# Redesigning a minibinder against a phosphopantetheine-binding protein

The starting design is a 93-residue minibinder that lays its strands against helices and loops of a phosphopantetheine-binding protein from Nitrospirota.

Target sequence (possibly a single domain): MTEEVDMTREEVKDNLVKIIGEVLPGEDVSDIADDNVPFVNRVEMDSMDFLDIVLSLTKEYKIDIPDSDFSHLRTMKDTLDYLMPKIS

Starting binder: QLENLEIVAREDKLKLNGKEATYKRVYAIDKKTGKPVGLSVAILALPNGKNKLRFREGKKIEYKEVSKEFVDKFLKASPEEQIELAKKELGLL

In silico complex, binder last:
Amino acid sequence: MTEEVDMTREEVKDNLVKIIGEVLPGEDVSDIADDNVPFVNRVEMDSMDFLDIVLSLTKEYKIDIPDSDFSHLRTMKDTLDYLMPKIS
Amino acid sequence: QLENLEIVAREDKLKLNGKEATYKRVYAIDKKTGKPVGLSVAILALPNGKNKLRFREGKKIEYKEVSKEFVDKFLKASPEEQIELAKKELGLL
């Protein structure tokens, strides 16, 4: 078993905050960790920024995120609920 | 001055509404820190021809629908040229 297979929810959450901050340089992303608030209510993010984030996740975790699933990626909670089953 | 910057390109293929699209992002990284500096260009090339160009410099963001001919020219250019092509297309010079 590799260390990469057993990432905790908190580790995945921290990594997602990091990715969003890299995609949105100059934005204060400290509040984006609020589990139930849509990301777009905390930071200015357009559809191409969102796509950047999704593509970063697919490459890092080596998973597929079809566009039919994008509606599940609107809040920190929903995004983690989506990602955790797929990462293992 | 680009001398202190590294220009990085990332190209991805993806499916949107069941059709293949190409996403290309070109962005600047400070060579000393290794961190993005908030200068980037993105192209989303769509099979229906409604291609999207985005330019970002700090908080300044510009968008334009661009032709297939522009997309083809953009994708053949070097990363530094891609930034300049985007500025020219958007009238930012």

Binder R10, R25, R54 and R56 form salt bridges within an acidic patch made of target D46, D49 and D52. Binder L14 packs against target L51, and binder Y23 against target M48, L51, D52 and L55. Binder D12 pairs with target K59, and the backbone of binder N17 hydrogen-bonds to target D67.

All structures and changes in binding here are computed, not measured. Every mutation is in the binder, and each candidate is compared with the baseline, the best design so far.

## The first strand and the acidic patch

E3D + D12E + G38T + L44Y underperforms the starting design by a wide margin in silico. Binder D12 lies against target L55 and K59, while the other mutated positions have little or no contact. The candidate cannot be placed reliably on the target, so the cause stays open.

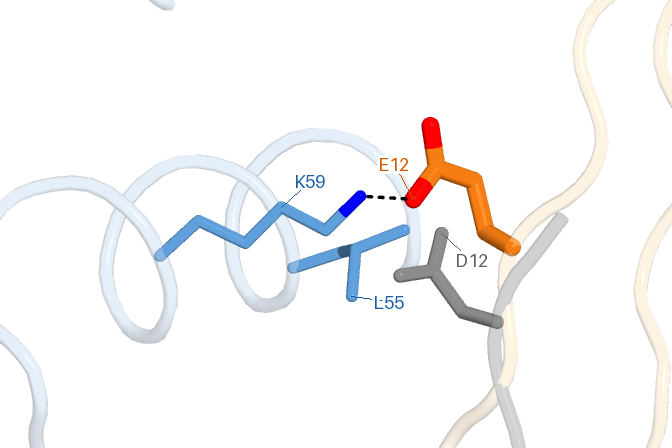
D12E beside target L55 and K59, with the old side chain gray, the new one orange and target residues blue. Only one of the repeated predictions is pictured each time, with dashes for its possible hydrogen bonds; the text goes by what most predictions agree on, which may be fewer bonds.

With D12E + L16P + R54I + Y63E, predicted affinity falls sharply, and no dependable complex emerges. Isoleucine cannot make binder R54's salt bridges, and glutamate puts a negative charge where binder Y63 hydrogen-bonded to target D46. Proline may also distort the strand beside target D67.

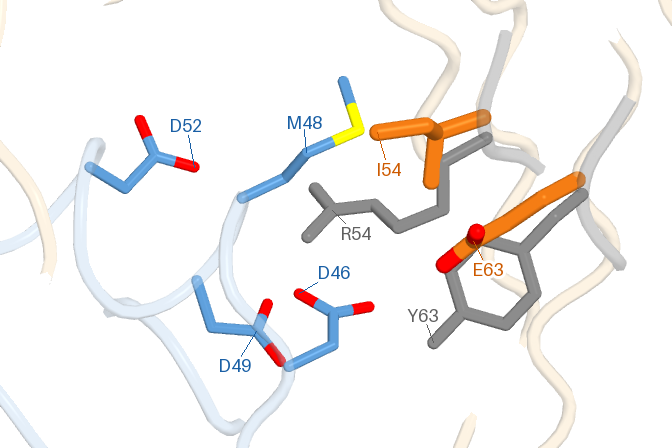
R54I and Y63E, overlaid on the earlier pose, with target D46, M48, D49 and D52.

L14F + N17S is predicted to bind more tightly and becomes the baseline. Where leucine reached only target L51, phenylalanine also covers L55, plausibly burying more hydrophobic surface. Serine keeps the backbone hydrogen bond to target D67 and adds one from its side chain. Either mutation could be responsible.

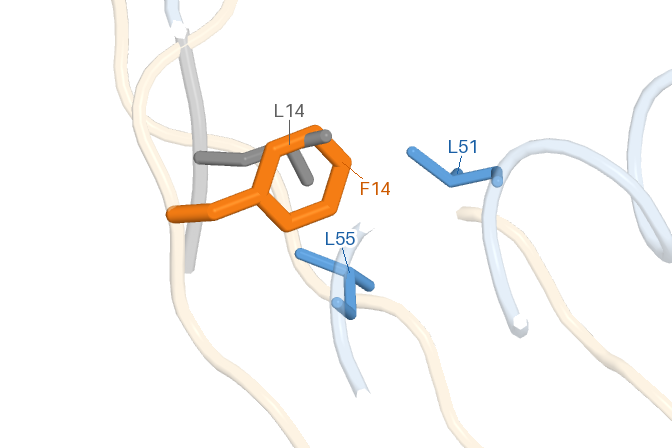
L14F with target L51 and L55.

For F14M + Y63M, the predicted effect is negative. Binder M14 still touches target L51 and L55, but M63 only packs against target D46, without tyrosine's hydrogen bond. Binder R10 also loses its bonds to target D52 and S56. Flexible methionines may support the interface less well than rigid rings.

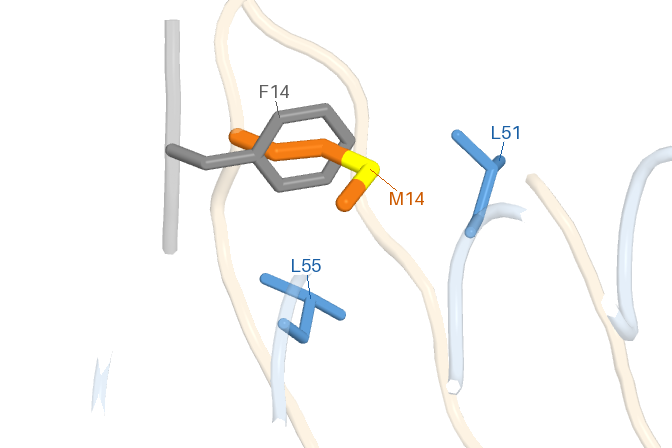
F14M with target L51 and L55.

F14L + R25Q + R54D + R56L is predicted to bind far more weakly. Its pose is too uncertain to read, but it removes arginines that pair with target D46, D49 and D52, and places an aspartate among them. Lost charge complementarity is a likely explanation.

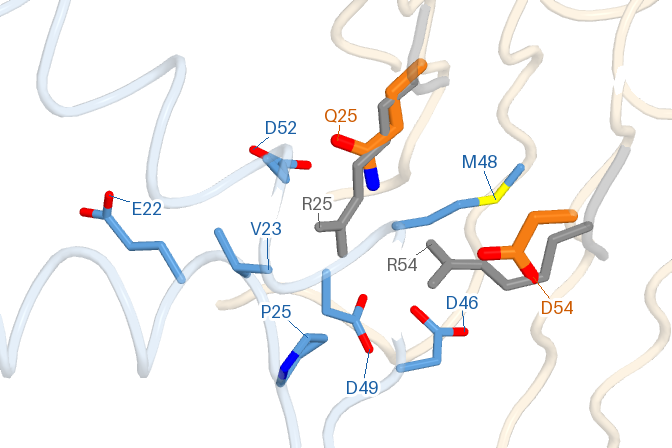
R25Q and R54D, overlaid on the earlier pose, with target residues including V23, D46, D49 and D52.

## The rim of the interface

Predicted binding is reduced with E11Q + S17T. Binder E11 only grazes target K59, and glutamine makes no lasting contact. Threonine retains the backbone bond to target D67 but lacks serine's side-chain bond. Either small loss may contribute.

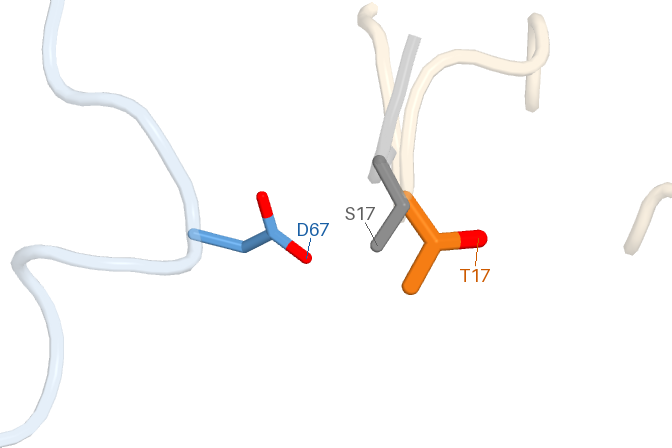
S17T with target D67.

D12E + L16I + A42L + Y63R underperforms badly in silico. The original binder residues meet target L55 and K59 (D12), D67 (L16), M48 (A42, faintly) and D46 (Y63). Arginine might seem suited to an aspartate, but without a credible pose its effect cannot be judged.

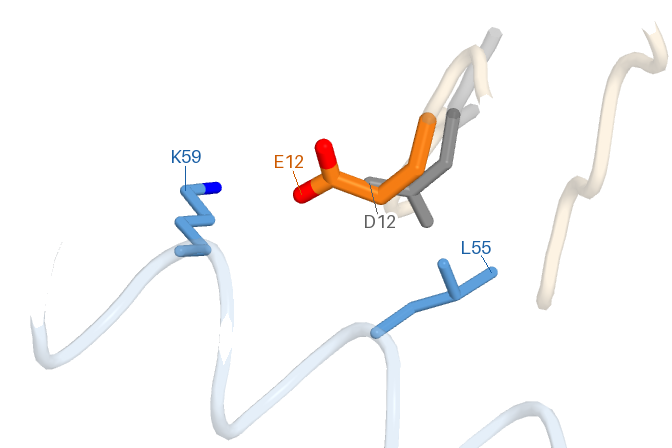
D12E with target L55 and K59.

Predicted affinity rises with G38R + R54K, and both are carried forward. Glycine hardly reached target P25. Arginine packs against target P25 and G26, hydrogen-bonds to their backbone and forms a salt bridge with target E27. Binder K54 preserves the bridges to target D46 and D49 and adds packing on D46. The newly engaged loop is an attractive explanation, though neither mutation is tested alone.

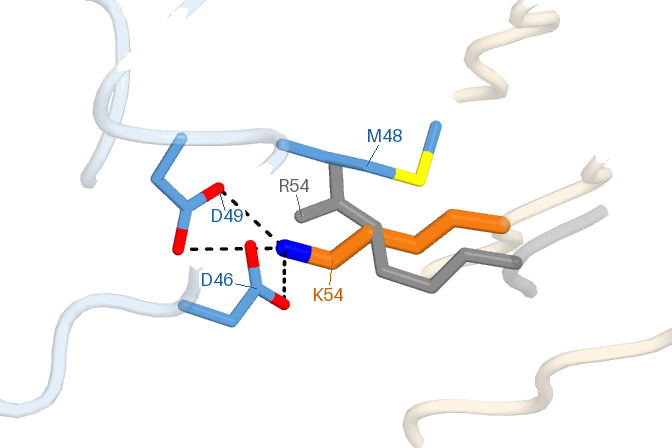
R54K with target D46, M48 and D49.

## The target loop and the second strand

R25G + R38H has a strongly negative predicted effect, and its placement is unresolved. Glycine gives up binder R25's salt bridge to target D52 and its hydrogen bond to the target E22 backbone, and may loosen the strand. Mostly neutral histidine is a poor substitute for arginine opposite target E27.

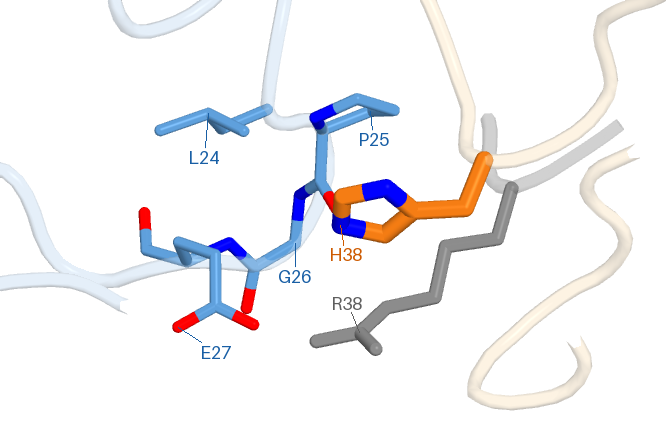
R38H, overlaid on the earlier pose, with target L24, P25, G26 and E27.

For D12E + R25D, predicted affinity drops steeply. Binder E12 keeps aspartate's contacts with target L55 and K59, whereas binder D25 sets a negative charge beside target D52. Trading a salt bridge for repulsion is the likelier cause.

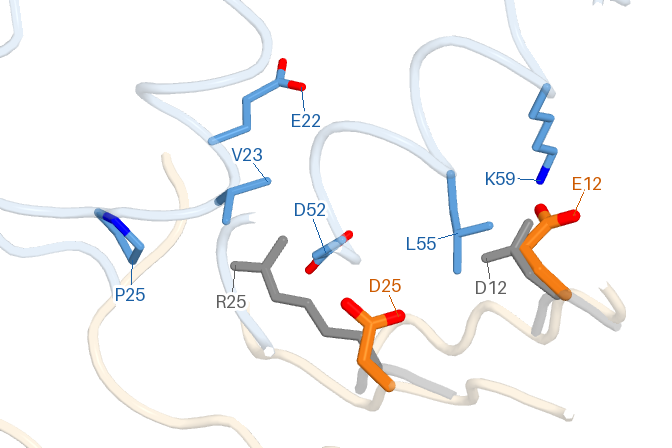
R25D and D12E with target residues including E22, D52, L55 and K59.

K15Y + Y23N is predicted to bind much more weakly. Binder position 15 loses only a glancing contact with target D67. Binder N23 still hydrogen-bonds to target D52 and touches L55, but no longer packs on D52. Binder R10's bridge to target D52 and S17's bonds to target D67 also disappear, suggesting that the large ring helps seat the whole sheet.

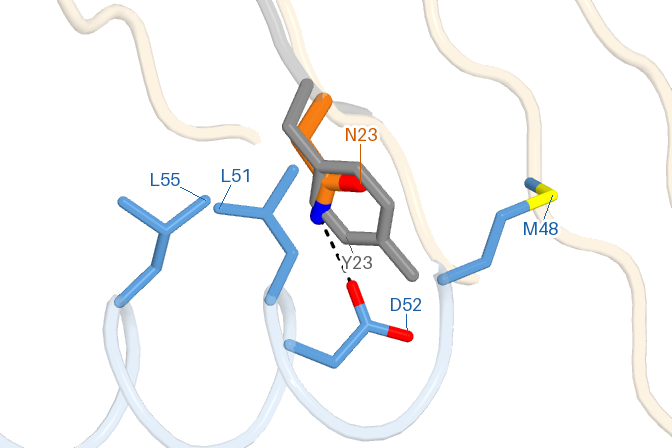
Y23N with target M48, L51, D52 and L55.

S17H + R38H underperforms in silico. Binder H17 keeps serine's bonds to target D67, and H38 keeps the contacts with target P25 and G26. The salt bridge to target E27 is missing, which points to the value of a positive charge at binder position 38.

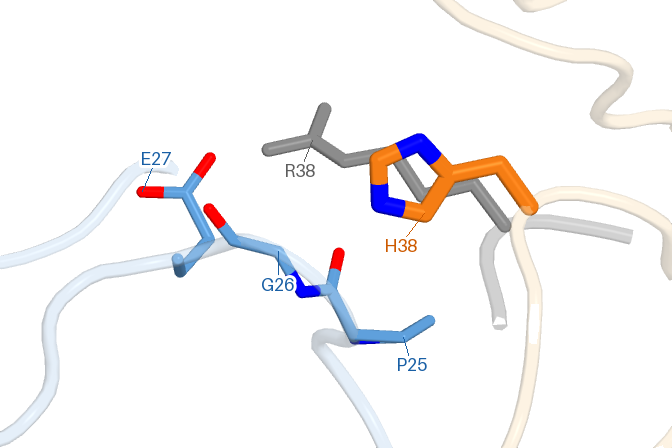
R38H with target P25, G26 and E27.

## Around the target's aspartates

Predicted binding is improved with S17K + K24V + A42N + Y63F, which becomes the baseline. Binder K17 keeps only the backbone bond to target D67, and F63 packs on target D46 without a hydrogen bond, so neither lost side-chain bond appears essential. Binder N42 brushes target M48 and D52, position 24 stays out of contact, and R25 gains a hydrogen bond to target S56. These contacts do not clearly explain the gain.

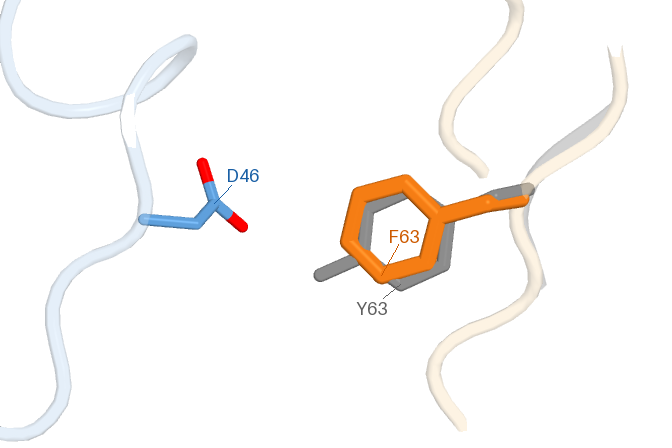
Y63F with target D46.

K17N + K54R restores two starting residues, and predicted affinity falls. Both retain their predecessors' contacts, with target D67 and with target D46, M48 and D49 respectively. Other contacts shift, including the loss of binder R25's bond to target S56, but no clear cause stands out.

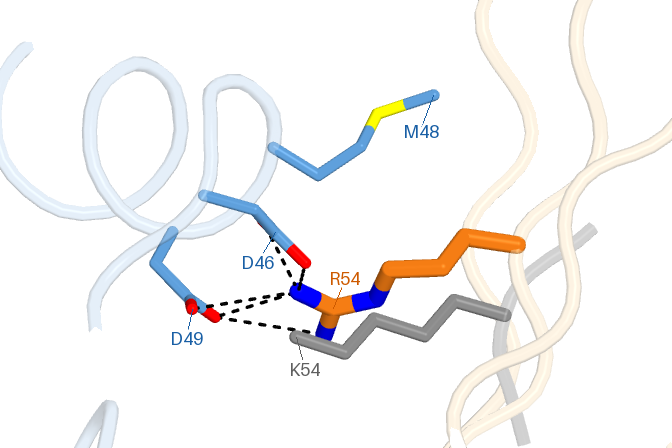
K54R with target D46, M48 and D49.

## The loop region and the hydrophobic patch

F14Y + R38Y + L44E + K54T is predicted to bind far more weakly, with no trustworthy pose. It removes the positive charges facing target E27, D46 and D49, and brings a hydroxyl and a carboxylate to binder positions that pack on target L51. Both kinds of change plausibly hurt.

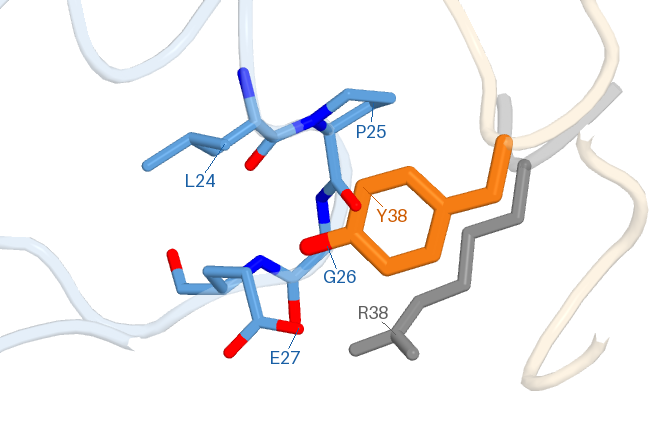
R38Y, overlaid on the earlier pose, with target L24, P25, G26 and E27.

Y27R outperforms the baseline in silico and is kept. Tyrosine had no lasting contact, and arginine only skims target E22 and V23. Binder P36 now packs on target E22, while binder Y23 shifts its hydrogen bond from target D52 to the M48 backbone and packs on M48. This lone mutation may act through longer-range attraction to the acidic surface or a small change in seating.

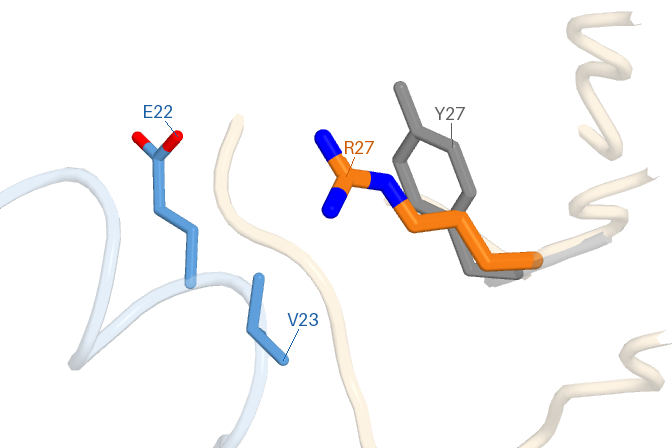
Y27R with target E22 and V23.

With Y23I + V37I, the predicted effect is strongly negative. Binder I23 scarcely reaches target M48, L51 and L55, where tyrosine packed well, and the hydrogen bond to the M48 backbone is gone. Binder position 37 remains marginal beside target P25, so the missing ring is the probable cause.

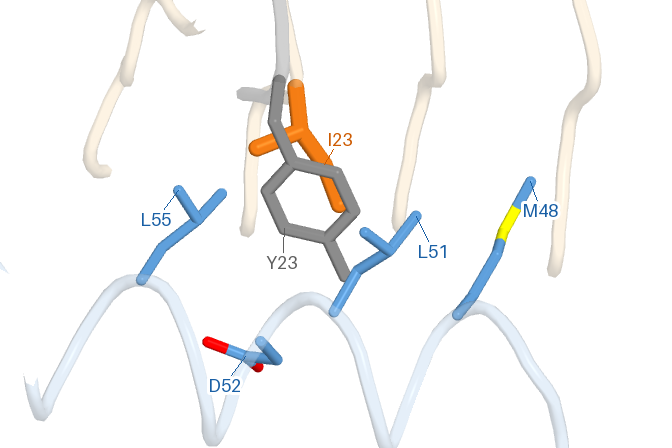
Y23I with target M48, L51, D52 and L55.

## What the target wants from a binder

The best design carries L14F + N17K + K24V + Y27R + G38R + A42N + R54K + Y63F. It is predicted to bind far more tightly than the start, with a confidently modelled interface.

Final binder: QLENLEIVAREDKFKLKGKEATYVRVRAIDKKTGKPVRLSVNILALPNGKNKLKFREGKKIEFKEVSKEFVDKFLKASPEEQIELAKKELGLL

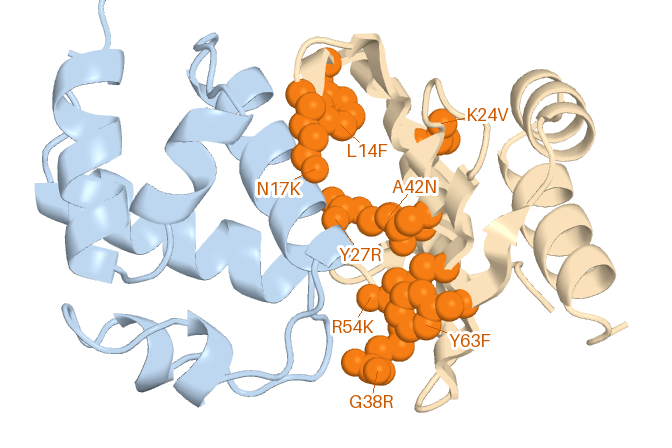
The final complex, with the target pale blue, the binder pale orange and side chains that differ from the start as orange spheres.

The predictions favor a hydrophobic center surrounded by positive charge. Binder F14 and Y23, supported by L44, cover the patch formed by target M48, L51 and L55. Binder R10 and R25 pair with target D52, K54 with target D46 and D49, R56 with target D49, and R38 with target E27. Arginine is also favored over tyrosine at binder position 27.

At the edges, the favored design has an aromatic ring at binder position 63 against target D46, and D12 opposite target K59. Every candidate with D12E fares poorly, though it is never tested alone. Binder position 17 holds target D67 through its backbone with every side chain tried.

The predictions argue against shrinking binder Y23, removing the positive charges at binder positions 25, 38 and 54, or placing acidic side chains opposite the target's aspartates. Most of these preferences are inferred from mutations made in combination.